# Substitutions in an arylesterase minibinder

The target is an arylesterase from Cellvibrionales.

Target sequence: MRSFFKGLCCLFILLGANTYGSTLLVLGDSLSAGYGIDPAKGWVNLLRTDLSPDHKIINGSISGDTTGGGLARLPLLLNKFEPDFVILELGGNDGLRGQPLRLMKQNLSRMVDLCLDANAVPILFGMRIPPNYGRRYTDAFAKVYVQLSMEKRITLIPFQLEELAITEGMIQQDGLHPTEKAQPIIKDVVKVNISPLLYEKQVSDRLNS

Starting binder: MEELLTEEEMIALFKKYKPDATEKEVALAKEAFRTAKEEGLSNEQLRALAYVLAEGDNDEIKKEFL

Modelled complex:
Amino acid sequence: MRSFFKGLCCLFILLGANTYGSTLLVLGDSLSAGYGIDPAKGWVNLLRTDLSPDHKIINGSISGDTTGGGLARLPLLLNKFEPDFVILELGGNDGLRGQPLRLMKQNLSRMVDLCLDANAVPILFGMRIPPNYGRRYTDAFAKVYVQLSMEKRITLIPFQLEELAITEGMIQQDGLHPTEKAQPIIKDVVKVNISPLLYEKQVSDRLNS
Amino acid sequence: MEELLTEEEMIALFKKYKPDATEKEVALAKEAFRTAKEEGLSNEQLRALAYVLAEGDNDEIKKEFL
Repeated sequence: MRSFFKGLCCLFILLGANTYGSTLLVLGDSLSAGYGIDPAKGWVNLLRTDLSPDHKIINGSISGDTTGGGLARLPLLLNKFEPDFVILELGGNDGLRGQPLRLMKQNLSRMVDLCLDANAVPILFGMRIPPNYGRRYTDAFAKVYVQLSMEKRITLIPFQLEELAITEGMIQQDGLHPTEKAQPIIKDVVKVNISPLLYEKQVSDRLNS
Repeated sequence: MEELLTEEEMIALFKKYKPDATEKEVALAKEAFRTAKEEGLSNEQLRALAYVLAEGDNDEIKKEFL
């Protein structure tokens, strides 16, 4: 009876230490890389702190990158980290460069497919560009994310920089990149939209273990 | 005007961070570097890419480049 309790305690400790947490890859650009701010205060690092130790966050973001660049690096990152979730925060630089929206959508669609093929859940980060690029183009740009999320049946994080742009202290002097003060707001939007997915996976993993 | 890093220099940098890189990983890194150069990334961004591909976490890049 005593050895049986000791054996059960060891098994319980091992099961309790084993991993109902998820690995989350952020594949983004300047917004996720923390351009112009202390990276420790960036929204990705704030999220890492909020979700620690249960979930691991990997920031695979490169300032200035496009959907083409993200597509090119995603296979290696999927192979290396085997993430459970991938946040795709790309397309802003494509839009600022006036890239064909069909090419941007194709690249994002390819990244979604790569994630699904690697058993990772893709999460699409909704993007907008400044209205001075022309309303027809900027409206069509934003619609790419809504259309793709519906077509692929994936989660869309509905992020809009317009409220940040009209709020004092939320946009840097370049008129484009969020300040350190904005980072907790961005983090909270992301967390609210991903938390149900993280919880569902934790519950599923416990029931199947 | 700084000359862009060559593919050879970028692969060397990637292997510095990940000396146990497989041939598959090197091939994937080559494709990422070629595309990044076509997309107009600067040498600073290309060095960050090499680190991210090898070690994975952009938040740790600050320690390497400070």

No binder here has been made or tested; structures and outcomes alike are computed.

## p.Ala32Glu + p.Leu53Gln + p.Glu55Phe

True or false: these substitutions would cost the binder some binding.

Prediction: True, binding is lost. Binder Ala32 and Leu53 originally rest against target Arg73, with Leu53 also meeting Leu76. The binder shifts position, and both replacements hydrogen-bond to target Asn59 instead, while binder Phe55 finds no lasting partner. The starting design remains the current lead.

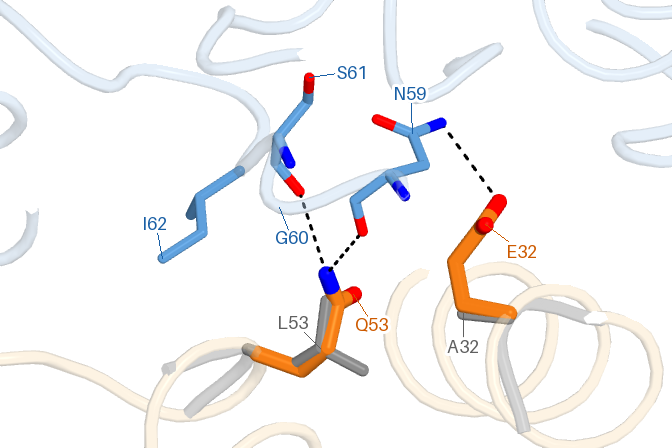
Binder p.Leu53Gln + p.Ala32Glu near target Asn59 to Ile62, with the old binder overlaid on the new pose, old side chains gray, new ones orange and target residues blue. The close-ups each come from a single predicted structure, whose polar contacts are dashed; only those that persist from model to model count as bonds in the text.

## p.Phe14Lys + p.Ala54Tyr + p.Asp59Ser

Does this combination make a better binder?

Prediction: No, a far worse one, with no reliable placement on the target. Beforehand, binder Phe14 covers target Leu76, Ala54's backbone hydrogen-bonds to target Lys80, and Asp59 pairs with target Arg48. Giving up both a hydrophobic contact and a salt bridge may be responsible.

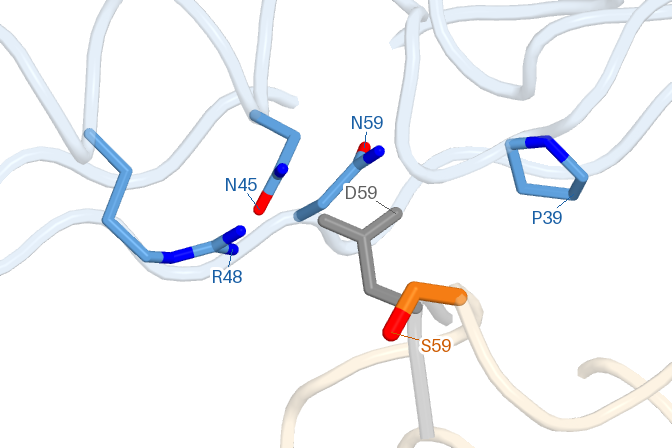
Binder p.Asp59Ser beside target Pro39, Asn45, Arg48 and Asn59.

## p.Ala32Ile + p.Glu39Lys + p.Asn58Gln

Could you say whether the binder attaches better after these substitutions?

Prediction: No, far less well, and its position becomes uncertain. In the current lead, Ala32 meets target Arg73, Asn58 hydrogen-bonds to target Asn59 and Ser61, and Glu39 engages target Thr66 and Arg97. Lysine could repel that arginine, though the charge reversal is not tested alone.

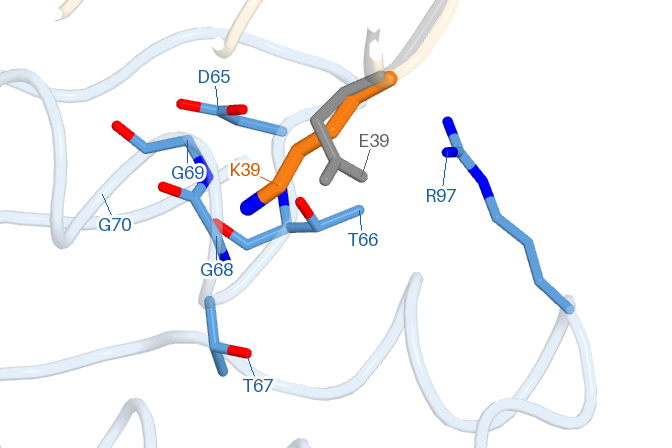
Binder p.Glu39Lys, overlaid on the earlier pose, near target Asp65, Thr66 and Arg97.

## p.Gln45Asp + p.Ala54Tyr + p.Asp59Glu

True or false: this round would weaken binding.

Prediction: True, greatly, and no dependable complex emerges. Binder Gln45, Ala54 and Asp59 originally make polar contacts with target Ser63, Lys80 and Arg48, respectively. Both rounds containing binder Tyr54 fare badly, which casts suspicion on its bulk without proving it harmful.

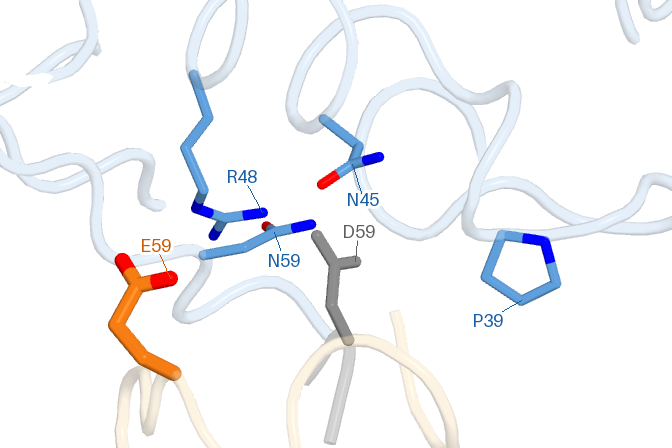
Binder p.Asp59Glu, overlaid on the earlier pose, near target Arg48 and Asn59.

## p.Ala29Thr

Does p.Ala29Thr improve the binder?

Prediction: No, it makes it worse. Either side chain, on the binder's second helix, only grazes target Leu76. Binder Glu25 gains packing against target Leu76, and binder Asp57 against target Ile58, so the contacts do not explain the decline.

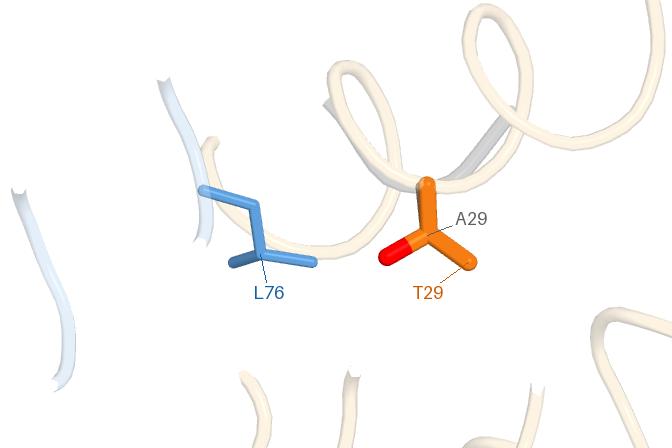
Binder p.Ala29Thr beside target Leu76.

## p.Val52Leu

Could you say whether p.Val52Leu helps the binder attach?

Prediction: No, it attaches less well. Leucine lies against target Gly60 and Ile62, just as valine does from the binder's third helix. The partners are unchanged, so a poorer fit of leucine's shape is only a guess.

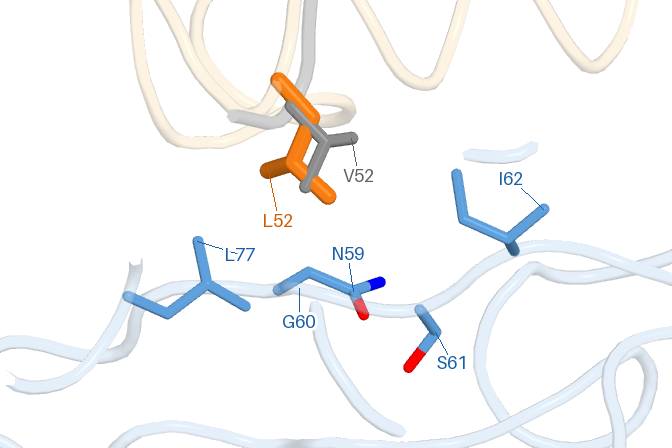
Binder p.Val52Leu beside target Gly60, Ile62 and Leu77.

## p.Glu25His + p.Thr35Glu + p.Glu39Lys

True or false: these substitutions would sacrifice some binding.

Prediction: True, a great deal, leaving no trustworthy bound arrangement. Beforehand, binder Glu25 brushes target Leu76 and Asn79, Thr35 sits on target Ala72, and Glu39 forms a salt bridge with target Arg97. Binder Lys39 again accompanies a large loss, although a charge facing the target's nonpolar Ala72 may also hurt.

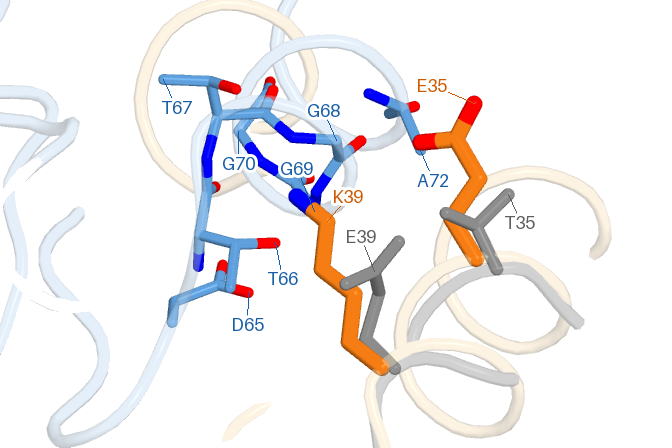
Binder p.Glu39Lys + p.Thr35Glu, overlaid on the earlier pose, near target Asp65, Thr66 and Ala72.

## p.Gln45Arg

Does p.Gln45Arg make this a better binder?

Prediction: Yes, it does. On the third helix, arginine keeps glutamine's hydrogen bond to the backbone of target Ser63 and also lies against that residue, perhaps thanks to its greater length. Binder Leu41 gains packing with target Gly64, and binder Asp59 with target Asn59. This becomes the current lead.

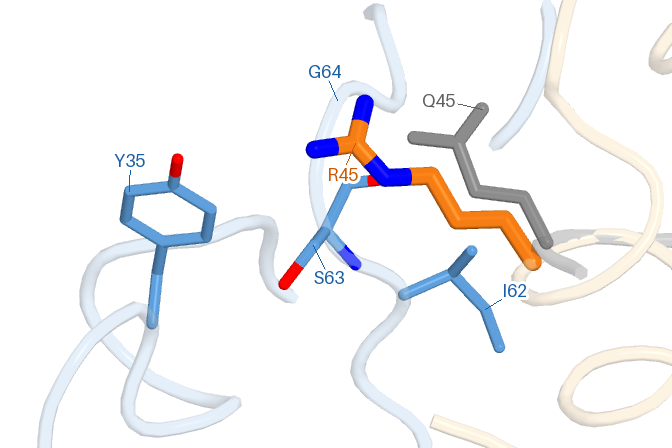
Binder p.Gln45Arg beside target Tyr35, Ile62, Ser63 and Gly64.

## p.Glu55Gly

Could you say whether the binder attaches better after p.Glu55Gly?

Prediction: Yes, it attaches better. This loop position only skims target Lys80 and Phe81, before and after. Binder Val52 now reaches target Leu77, while hydrogen bonds from binder Ala54 to target Lys80 and binder Asn58 to target Ser61 disappear. Glycine's flexibility may let the neighboring helix settle differently. The substitution is kept.

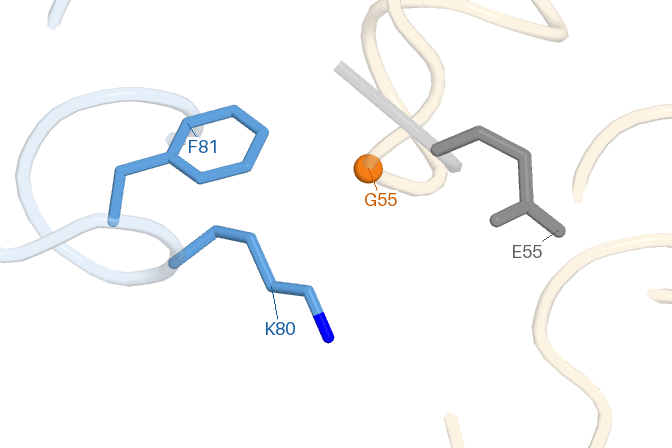
Binder p.Glu55Gly beside target Lys80 and Phe81.

## p.Lys18Asp + p.Thr35Val + p.Lys62Met

True or false: this combination would reduce binding.

Prediction: False; it gains binding. Binder Lys18 holds a positive charge near target Lys80, whereas Asp18 forms a salt bridge with it. Binder Glu25 also pairs with that lysine and hydrogen-bonds to target Asn79. Binder Val35 stays on target Ala72, and Met62 touches target Pro39 more lightly than lysine does. Better charge matching is a plausible cause, though no substitution is isolated. All three join the current lead.

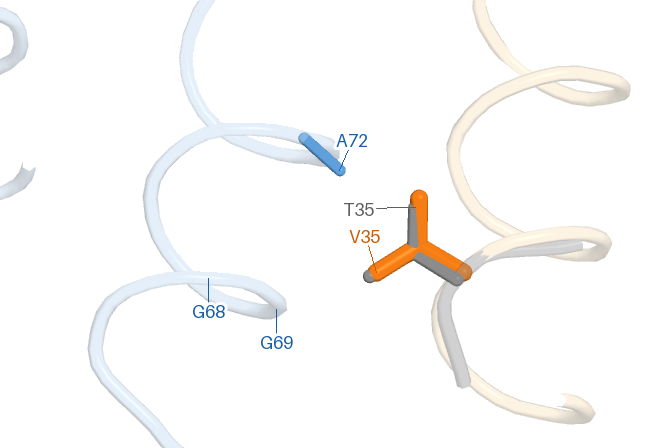
Binder p.Thr35Val beside target Gly68, Gly69 and Ala72.

## p.Asp18Ser + p.Leu28Lys + p.Leu53Lys

Do these substitutions improve the binder?

Prediction: No, it is far worse and cannot be placed with confidence. The round removes the binder's Asp18 charge opposite target Lys80. It also puts lysines where binder Leu28 meets target Pro75 and Leu76, and binder Leu53 meets target Arg73 and Leu76. That largely hydrophobic patch, flanked by positive charges, probably suits lysine poorly.

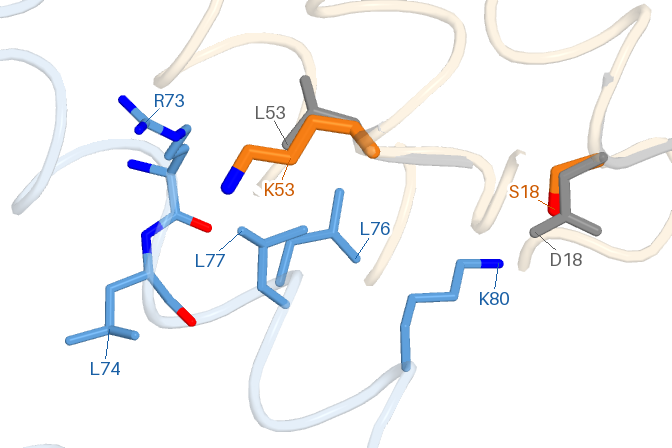
Binder p.Leu53Lys + p.Asp18Ser, overlaid on the earlier pose, near target Arg73, Leu76 and Lys80.

## p.Leu41His + p.Leu53Tyr + p.Asp59Gln

Could you say whether this round improves attachment?

Prediction: No, the binder attaches much less well. Binder Gln59 rests on target Pro39, giving up aspartate's salt bridge to target Arg48 and hydrogen bond to target Asn59. Binder His41 stays peripheral and Tyr53 keeps leucine's partners, but Val52 loses target Leu77. These losses may outweigh a salt bridge gained between binder Glu39 and target Arg97.

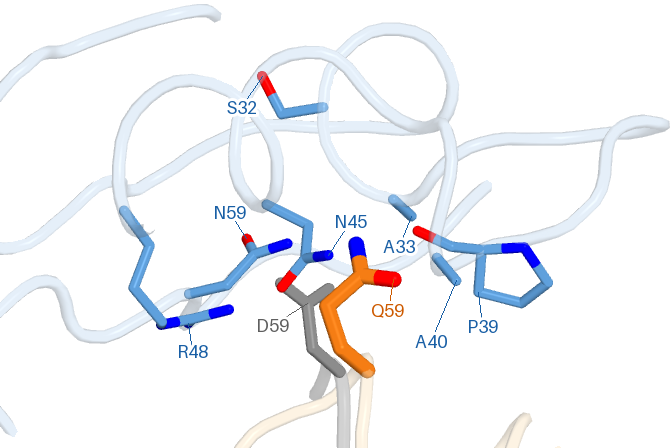
Binder p.Asp59Gln beside target Pro39, Arg48 and Asn59.

## p.Phe65Gln

True or false: p.Phe65Gln would cost some binding.

Prediction: False; binding stays about the same. Neither side chain on the binder's fourth helix makes lasting contact with the target, which probably explains the indifference. The current lead keeps Phe65.

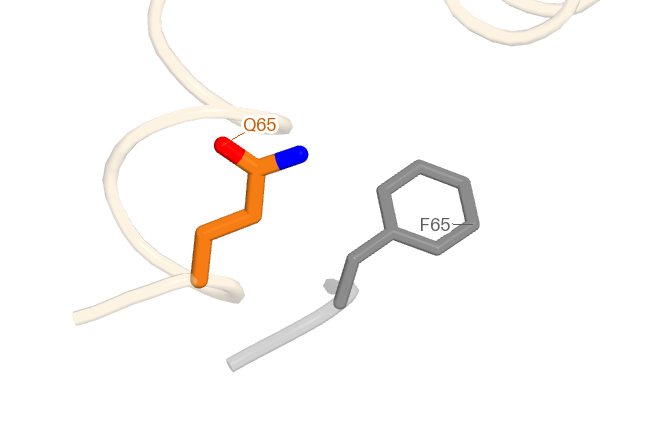
Binder p.Phe65Gln, with the old binder overlaid on the new pose and no target residue close enough to draw.

## p.Glu25Asp + p.Leu41Val + p.Ala48Leu

Does this combination yield a better binder?

Prediction: No, a much worse one. The binder's shorter Asp25 still hydrogen-bonds to target Asn79 but loses the salt bridge to target Lys80 and packing with target Leu76. Binder Val41 falls out of contact, and Leu48 presses on target Ile62, which alanine only brushes. Binder Glu39 loses hydrogen bonds to target Gly69 and Arg97, and binder Val52 leaves target Leu77, suggesting a wider disturbance.

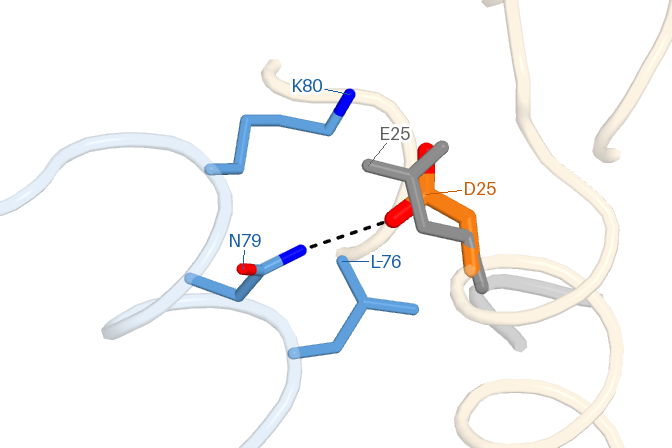
Binder p.Glu25Asp beside target Leu76, Asn79 and Lys80.

## p.Val52Ile + p.Asn58Leu + p.Ile61Phe

Could you say whether the binder attaches better with these substitutions?

Prediction: Yes, it attaches better. Binder Ile52 keeps valine's contacts with target Gly60, Ile62 and Leu77. Binder Leu58 preserves the backbone hydrogen bond and packing with target Asn59, and additionally covers target Ala33 and Ser61. Binder position 61 has no stable partner either way. The broader packing may help, but credit cannot be assigned. All three are kept.

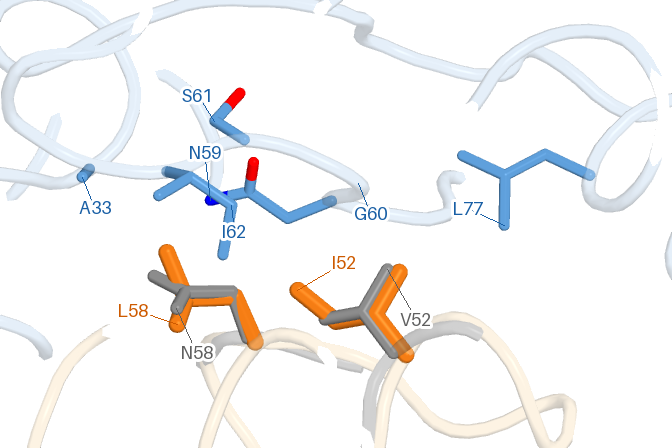
Binder p.Val52Ile + p.Asn58Leu beside target Ala33, Asn59 to Ile62, and Leu77.

## What does this target want from a binder?

The best design, predicted to bind far better than the start, carries p.Lys18Asp + p.Thr35Val + p.Gln45Arg + p.Val52Ile + p.Glu55Gly + p.Asn58Leu + p.Ile61Phe + p.Lys62Met.

Final binder: MEELLTEEEMIALFKKYDPDATEKEVALAKEAFRVAKEEGLSNERLRALAYILAGGDLDEFMKEFL

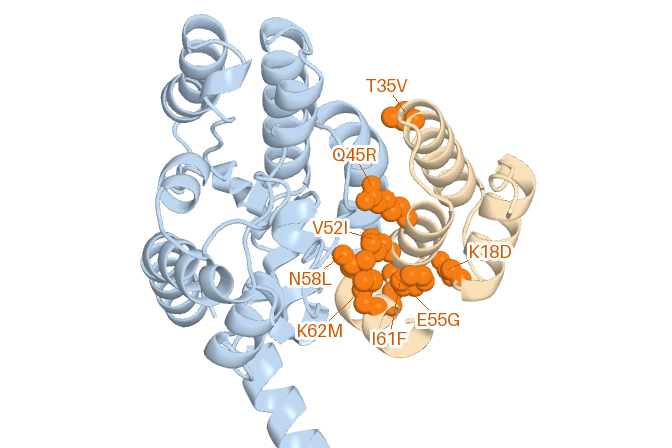
The final complex, with the target pale blue, the binder pale orange and substituted side chains as orange spheres.

The predictions favor a hydrophobic center. Binder Phe14, Leu28, Ala32, Val35 and Leu53 cover the target helix from Ala72 to Leu76, while binder Leu49, Ile52 and Leu58 follow target Asn59 to Ile62.

Around that center, they favor acidic binder side chains: Asp18 and Glu25 opposite target Lys80, Asp57 and Asp59 opposite target Arg48, and Glu39 near target Thr66 and Arg97. Binder Arg45, against target Ser63, and the loop residue Gly55 each improve predicted binding as single substitutions.

The predictions disfavor binder Thr29 and Leu52. On the less direct evidence of combined substitutions, they also argue against putting charges in the binder's hydrophobic center, reversing its Glu39, shortening its Glu25, neutralizing its Asp59 or replacing its Ala54 with tyrosine.